Biochemist: The target is ribosomal protein uL24, from the Bacteroidota/Chlorobiota group, and the binder is a nanobody.

Target: MKLKIKKNDTVVVIAGNDKGKTGRVLEVIPDKMRILVEGINIRVKATRPNPNNQQGGLVHKEMPVHYSNVMLMDADKNPSRVGIRLSNKLDSKGKAIKVRYTKSNDKEI

Starting design: QVQLQESGGGLVQAGGSLRLSCAAAGRTSGLYAMGWFRQAPGKEREFVGTMVLINGGTYYADSVKGRFIISRDNAKNTVYLQMNSLKPEDTAVYYCAALERLGSYTDYKQYWGQGTQVTVSS

Predicted starting complex, target first:
Amino acid sequence: MKLKIKKNDTVVVIAGNDKGKTGRVLEVIPDKMRILVEGINIRVKATRPNPNNQQGGLVHKEMPVHYSNVMLMDADKNPSRVGIRLSNKLDSKGKAIKVRYTKSNDKEI
Amino acid sequence: QVQLQESGGGLVQAGGSLRLSCAAAGRTSGLYAMGWFRQAPGKEREFVGTMVLINGGTYYADSVKGRFIISRDNAKNTVYLQMNSLKPEDTAVYYCAALERLGSYTDYKQYWGQGTQVTVSS
């Protein structure tokens, strides 16, 4: 499956414990079909004191979520599927640059 | 540069309820999460629960899930811990903690309150 979601996209969780929550994509892990989404699927650990964290403490870490559990948010804040189409811009070889668009409102991302 | 002040601790009978507050002051605009840890005598500090401030998501330790509820005021500078169905084993000093996310999502600064005592009698 090819991932159409990129770093910095806004997504909504559509399944699981975080359903309905939104967040910005921090990282895409294509070989595992997973993404990190800010504020989603948080694992919180108490850590022992160490030189970088003298008090120990509160570590929030977004754990990966599967691509199928999210949808991209369009500009009108609705969940959307993502399409690919050719733009009117050319790359250095003269080929049309592919762009993503939200199918819900037909707007380029 | 963030100061945290807990309040609301005290003595309560088992089965009772108590609400803790944590007010954040100072440069709070970068705060990512606020939450609660507790430390019983002779034990290590343990996680209780947290709220991610950007989306209001809450996460709890298994030992308190269903009994404790984290909420916040509209200004998002104060978080609360509503503790219900309290047990003697909930007796501890409760610390508010805040996590400031610096430039990248992997850089954090942590802040701690001074703690408030909660004692649950049998």

How does it sit?

Structural biologist: Across several target strands and loops. Binder residues from all three CDRs gather around target His60, while framework phenylalanines cover target Val44 and Leu58. Numbering is sequential, not an antibody scheme. All structures and binding effects here are computed, not measured.

Biochemist: Take p.Tyr32Gly/p.Thr50Ile. In the binder, CDR1's Tyr32 touches target Glu38, Gly39, His60 and Glu62, and CDR2's Thr50 hydrogen-bonds to that histidine. Worth keeping?

Structural biologist: No, predicted binding declines, and no reliable pose emerges. Glycine removes the side chain and isoleucine lacks a hydroxyl, so either could be responsible.

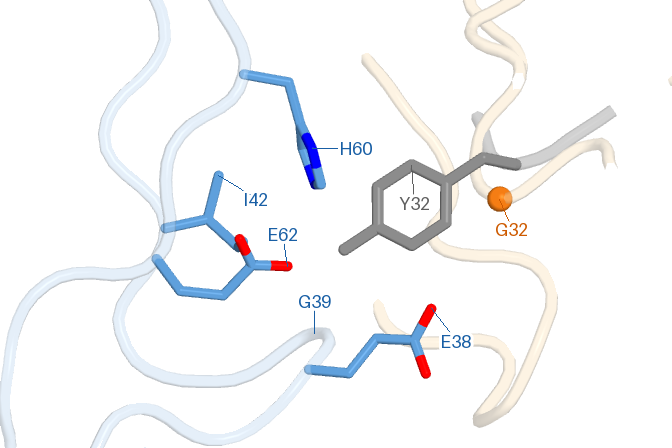
The p.Tyr32Gly swap near target Glu38, His60 and Glu62, with the old side chain gray, the new orange and target residues blue. Each close-up shows one of several predicted models, with close polar atoms joined by dashes; only those that persist from model to model count as bonds in the text.

Biochemist: Evaluate p.Tyr32Gly/p.Asn55Thr. CDR2's Asn55 hydrogen-bonds to the backbone of target Gly39.

Structural biologist: A worse binder, by prediction, again without a dependable pose. Glycine is the shared suspect, but neither trial isolates it.

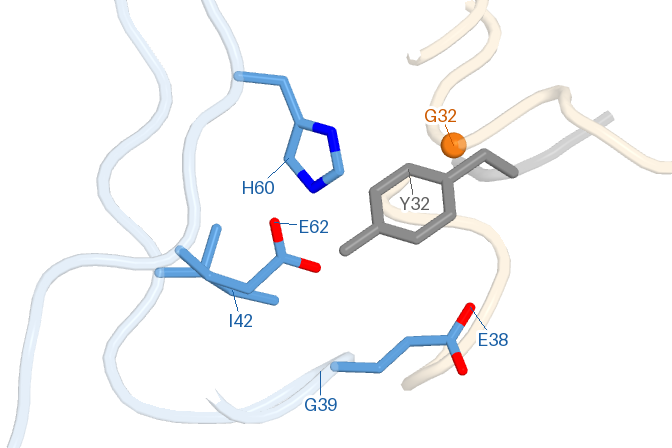
The p.Tyr32Gly swap beside target Glu38, Gly39 and His60.

Biochemist: Is p.Ala33Phe/p.Ile54Phe tolerated? Ala33 in CDR1 rests on target His60, and Ile54 in CDR2 on target Glu38.

Structural biologist: Yes, predicted affinity even improves, making this the working design. Phe33 spans target Ile42 and His60, and Phe54 covers target Glu38 and Gly39. The rings probably bury more surface, though their contributions are not separated.

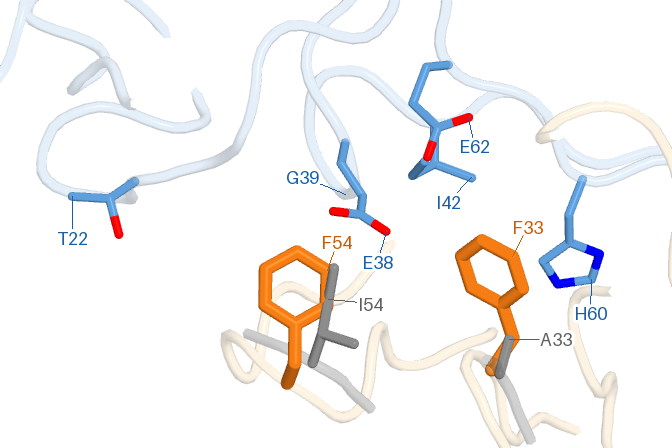
The p.Ala33Phe/p.Ile54Phe swaps with target Glu38, Gly39, Ile42 and His60.

Biochemist: Would CDR3's p.Leu99Phe/p.Asp107Ser/p.Tyr108Ser be worth adopting? Leu99 lies against target Leu58 and His60, Asp107 has no lasting contact, and Tyr108 grazes target Val59 and His60.

Structural biologist: Yes, modelled binding improves, and all three carry forward. Phe99 keeps leucine's partners, Ser107 brushes target Asn53 and Val59, and Ser108 sits clear. Binder Arg101 gains a hydrogen bond to target His60's backbone. The loop may settle more snugly, but no single swap earns the credit.

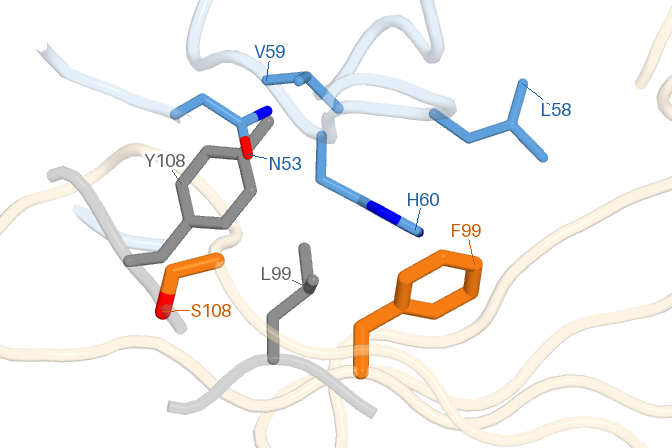
The p.Leu99Phe/p.Tyr108Ser swaps near target Leu58, Val59 and His60.

Biochemist: Better, worse or equivalent for p.Tyr105Leu/p.Ser107Ala? CDR3's Tyr105 leans on target Leu26, and Ser107 makes only those light touches.

Structural biologist: Equivalent in the predictions, so the working design stands. Leu105 still meets target Leu26 and Ala107 stays peripheral, suggesting neither hydroxyl matters much here.

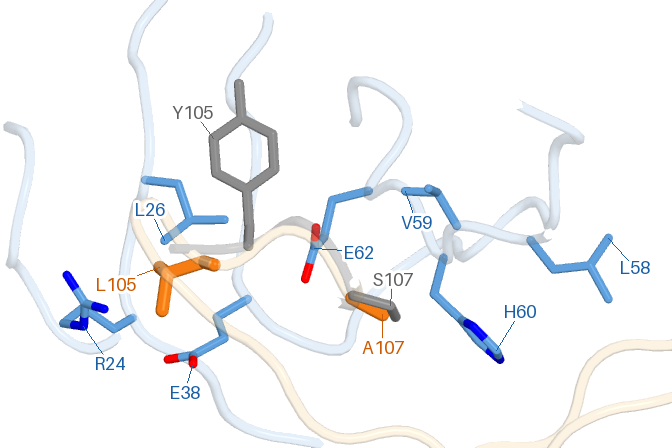
The p.Tyr105Leu/p.Ser107Ala swaps near target Leu26, Leu58 and Val59.

Biochemist: Can p.Phe54Gln be made without losing affinity? That ring covers target Glu38 and Gly39.

Structural biologist: Yes, predicted affinity is about unchanged, and Phe54 stays. Glutamine holds no lasting contact, so the ring seems dispensable, hinting that Phe33 mattered more in the earlier pair.

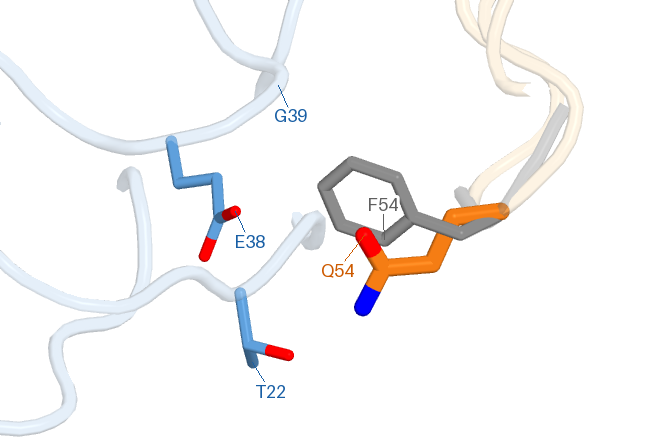
The p.Phe54Gln swap beside target Thr22, Glu38 and Gly39.

Biochemist: Is p.Phe33Leu/p.Thr50Val/p.Tyr105Glu worth keeping? Phe33 covers target Ile42 and His60, Thr50 touches target Val44 and hydrogen-bonds to His60, and Tyr105 meets target Leu26.

Structural biologist: No, computed binding declines. Leu33 keeps only the histidine, Val50 merely grazes the valine, and Glu105 has no steady partner. Lost packing and the missing threonine hydroxyl are both plausible causes.

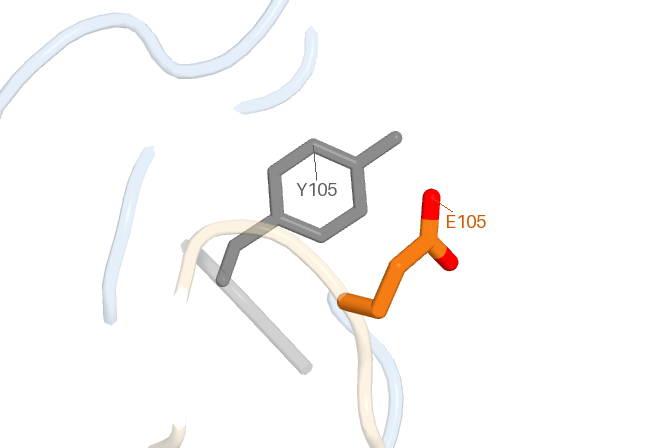
The p.Tyr105Glu swap with the old binder laid onto the new pose, and no target residue close enough to draw.

Biochemist: Evaluate p.Thr50Arg/p.Asn55Phe. Thr50 has those same contacts, while Asn55 lies against target Lys21 and bonds to Gly39's backbone.

Structural biologist: A far worse binder in the predictions, with no trustworthy pose. Arginine may crowd threonine's small space, and a phenyl ring cannot replace asparagine's hydrogen bond.

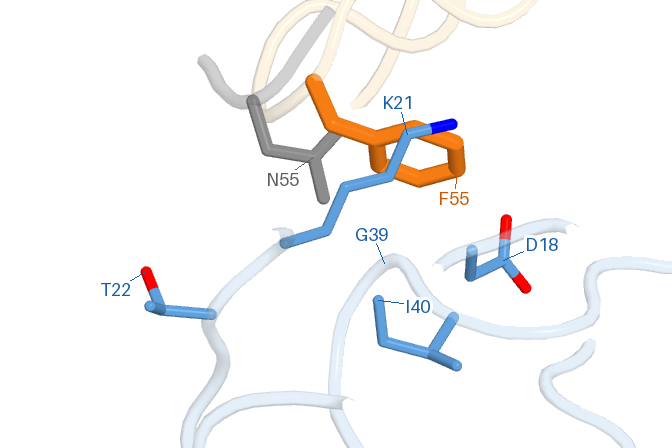
The p.Asn55Phe swap near target Lys21 and Gly39.

Biochemist: Is p.Tyr59Phe/p.Tyr105Asp/p.Ser107Asp tolerated? CDR2's Tyr59 hydrogen-bonds to target Asp18 and Asn41's backbone and rests on Ile42. Tyr105 meets target Leu26, and Ser107 brushes target Asn53 and Val59.

Structural biologist: No, predicted affinity falls sharply. The pose shifts, Phe59 lies on target Ile42 and Val44 without hydrogen bonds, and both aspartates only skim the surface. Tyrosine's hydroxyl may anchor the pose, though the added charges could also hurt.

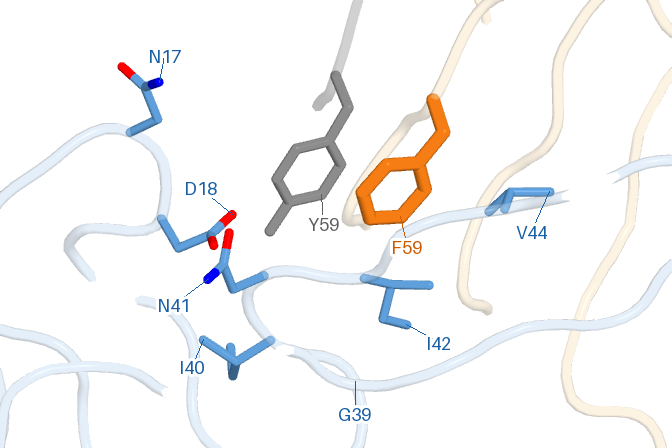
The p.Tyr59Phe swap with target Asp18, Asn41, Ile42 and Val44.

Biochemist: Would p.Tyr59Trp/p.Phe99Leu/p.Ser107Arg be worth adopting? Tyr59 and Ser107 sit as before, and Phe99 covers target Leu58 and His60.

Structural biologist: No, modelled binding declines steeply, with no credible pose. Leu99 was compatible with the starting pose, so suspicion falls more on the bulky tryptophan or arginine.

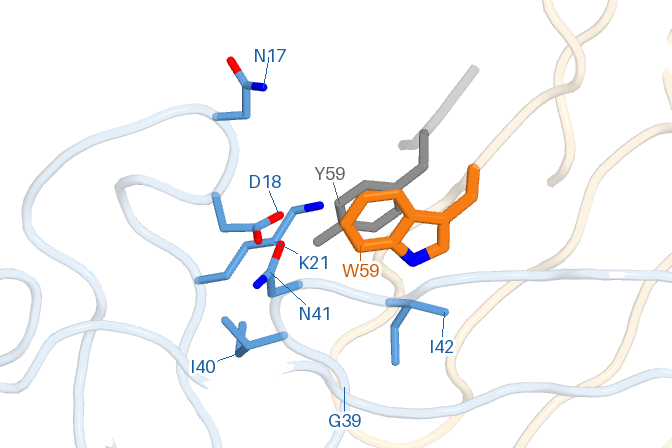
The p.Tyr59Trp swap near target Asp18, Asn41 and Ile42.

Biochemist: How does p.Gly57Ser/p.Tyr59Trp/p.Arg101Asn rate? CDR2's Gly57 grazes target Lys21, Tyr59 bonds to target Asp18 and Asn41, and CDR3's Arg101 binds target His60's backbone and salt-bridges to Glu62.

Structural biologist: Far worse, by prediction. In a shifted pose, Ser57 hydrogen-bonds to target Lys21, Asn101 to target Glu38, and Trp59 rests on target Ile42 and Val44. These contacts apparently cannot replace the salt bridge and tyrosine's bonds.

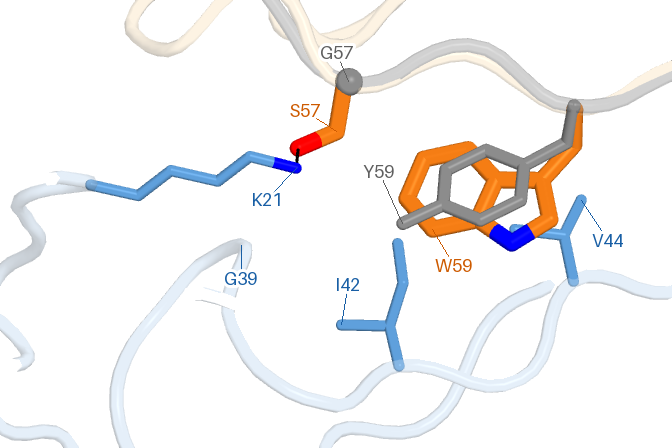
The p.Gly57Ser/p.Tyr59Trp swaps near target Lys21, Ile42 and Val44, with the old binder laid onto the new pose.

Biochemist: Does affinity hold with p.Gly56Asp/p.Phe99Ile/p.Lys109Glu? CDR2's Gly56 brushes target Lys21, Phe99 covers target Leu58 and His60, and CDR3's Lys109 has no regular partner.

Structural biologist: No, predicted affinity drops. Asp56 only brushes the lysine, Glu109 stays unengaged, and Ile99 keeps the histidine but loses the leucine. That lost nonpolar contact is a likely contributor.

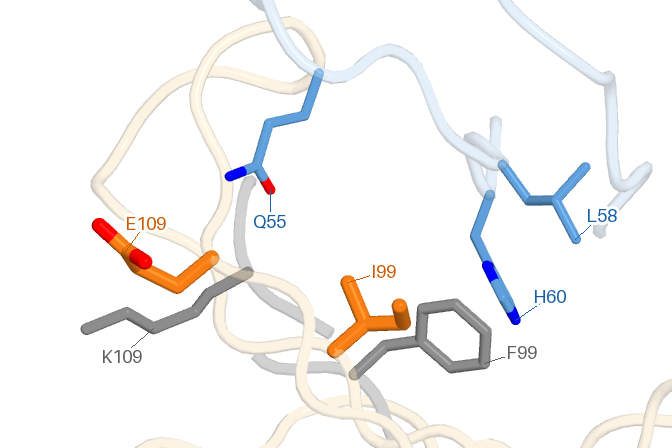
The p.Phe99Ile/p.Lys109Glu swaps with target Gln55, Leu58 and His60.

Biochemist: Is p.Tyr32Glu worth keeping? Tyr32 now rests against target Glu38 and hydrogen-bonds to it.

Structural biologist: Yes, predicted binding improves, and this becomes the working design. The contacts do not explain it: Glu32 sits near the like charge of target Glu38, and binder Phe37 and Tyr105 lose their packing on target Val44 and Leu26, respectively.

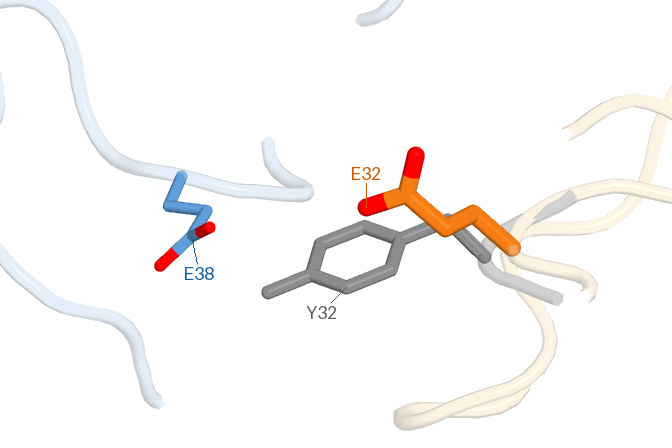
The p.Tyr32Glu swap beside target Glu38.

Biochemist: Evaluate p.Gly57Trp/p.Arg101Asn/p.Ser104Glu. Gly57 grazes target Lys21, Arg101 holds target His60 and Glu62, and CDR3's Ser104 has no stable contact.

Structural biologist: A far worse binder as computed, without a reliable pose. Neutral asparagine cannot form arginine's salt bridge, although tryptophan's bulk or the extra acid may share the blame.

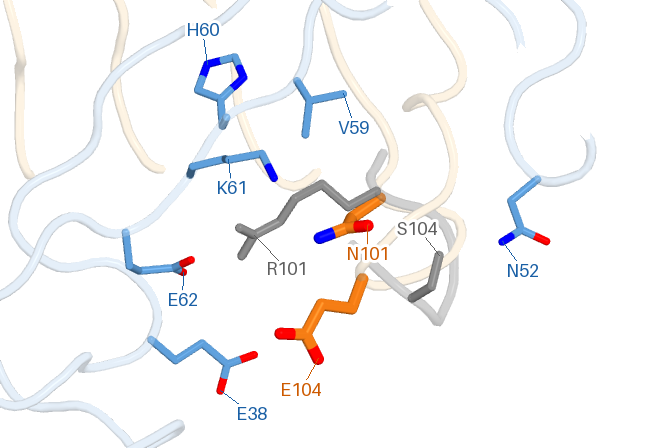
The p.Arg101Asn/p.Ser104Glu swaps near target His60 and Glu62, with the variant laid onto the earlier pose.

Biochemist: Is p.Asn55Leu tolerated? Asn55 still touches target Lys21 and hydrogen-bonds to Gly39's backbone.

Structural biologist: No, predicted affinity declines. Leu55 merely rests on target Gly39, and binder Phe54 loses contact with target Glu38. With only one swap, this is good evidence that the amide's hydrogen bond matters.

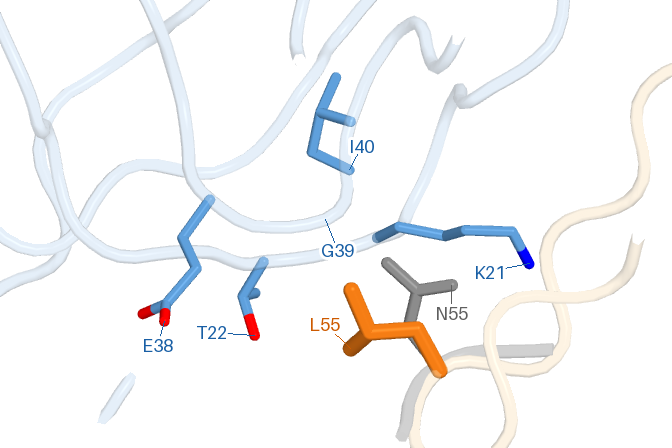
The p.Asn55Leu swap near target Lys21, Glu38 and Gly39.

Biochemist: Would p.Asn55Asp/p.Gly57Arg/p.Tyr105Phe be worth adopting? Asn55 and Gly57 sit as before, and Tyr105 now hydrogen-bonds to target Glu38.

Structural biologist: No, modelled binding falls steeply, and no dependable pose emerges. Asp55 and Phe105 each give up a hydrogen-bond donor, and Arg57 may repel target Lys21. Any could contribute.

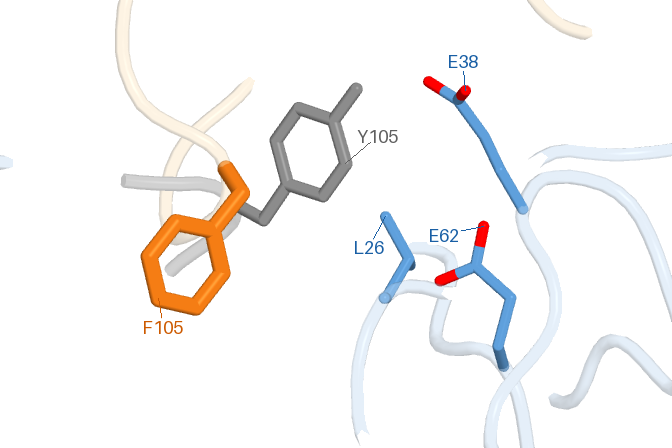
The p.Tyr105Phe swap near target Leu26, Glu38 and Glu62, with the variant laid onto the earlier pose.

Biochemist: Which design is best overall?

Structural biologist: The one carrying p.Tyr32Glu/p.Ala33Phe/p.Ile54Phe/p.Leu99Phe/p.Asp107Ser/p.Tyr108Ser. It is predicted to bind far better than the start, with moderate confidence in its interface.

Final design: QVQLQESGGGLVQAGGSLRLSCAAAGRTSGLEFMGWFRQAPGKEREFVGTMVLFNGGTYYADSVKGRFIISRDNAKNTVYLQMNSLKPEDTAVYYCAAFERLGSYTSSKQYWGQGTQVTVSS

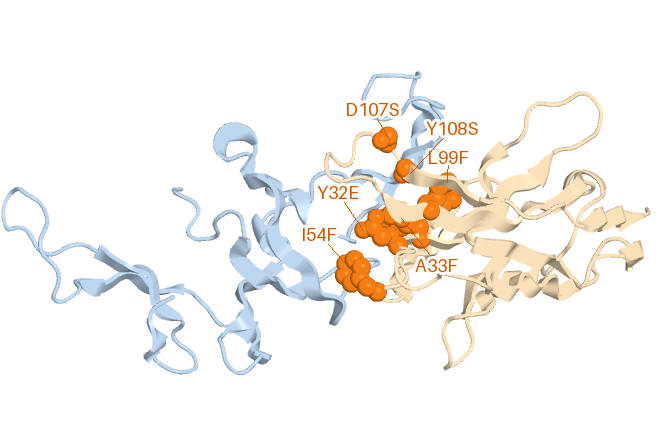
The final complex, with the target pale blue, the binder pale orange and side chains that differ from the start as orange spheres.

Biochemist: What does this target want from a binder?

Structural biologist: The predictions favor aromatic rings at binder positions 33 and 99, covering target Ile42, Leu58 and His60, with framework aromatics over target Val44 and Leu58. They also favor specific polar partners: small Thr50 for target His60, Asn55's amide for target Gly39's backbone, Tyr59's hydroxyl for target Asp18 and Asn41, and positive Arg101 for target Glu62. Of these, only Asn55 is tested alone.

Binder position 54 accepts glutamine, 105 and 107 accept leucine and alanine together, and glutamate is favored at 32 for unclear reasons. The predictions argue against removing those polar partners and, less certainly, against glycine at 32, bulky residues at 57 and charged ones at 107.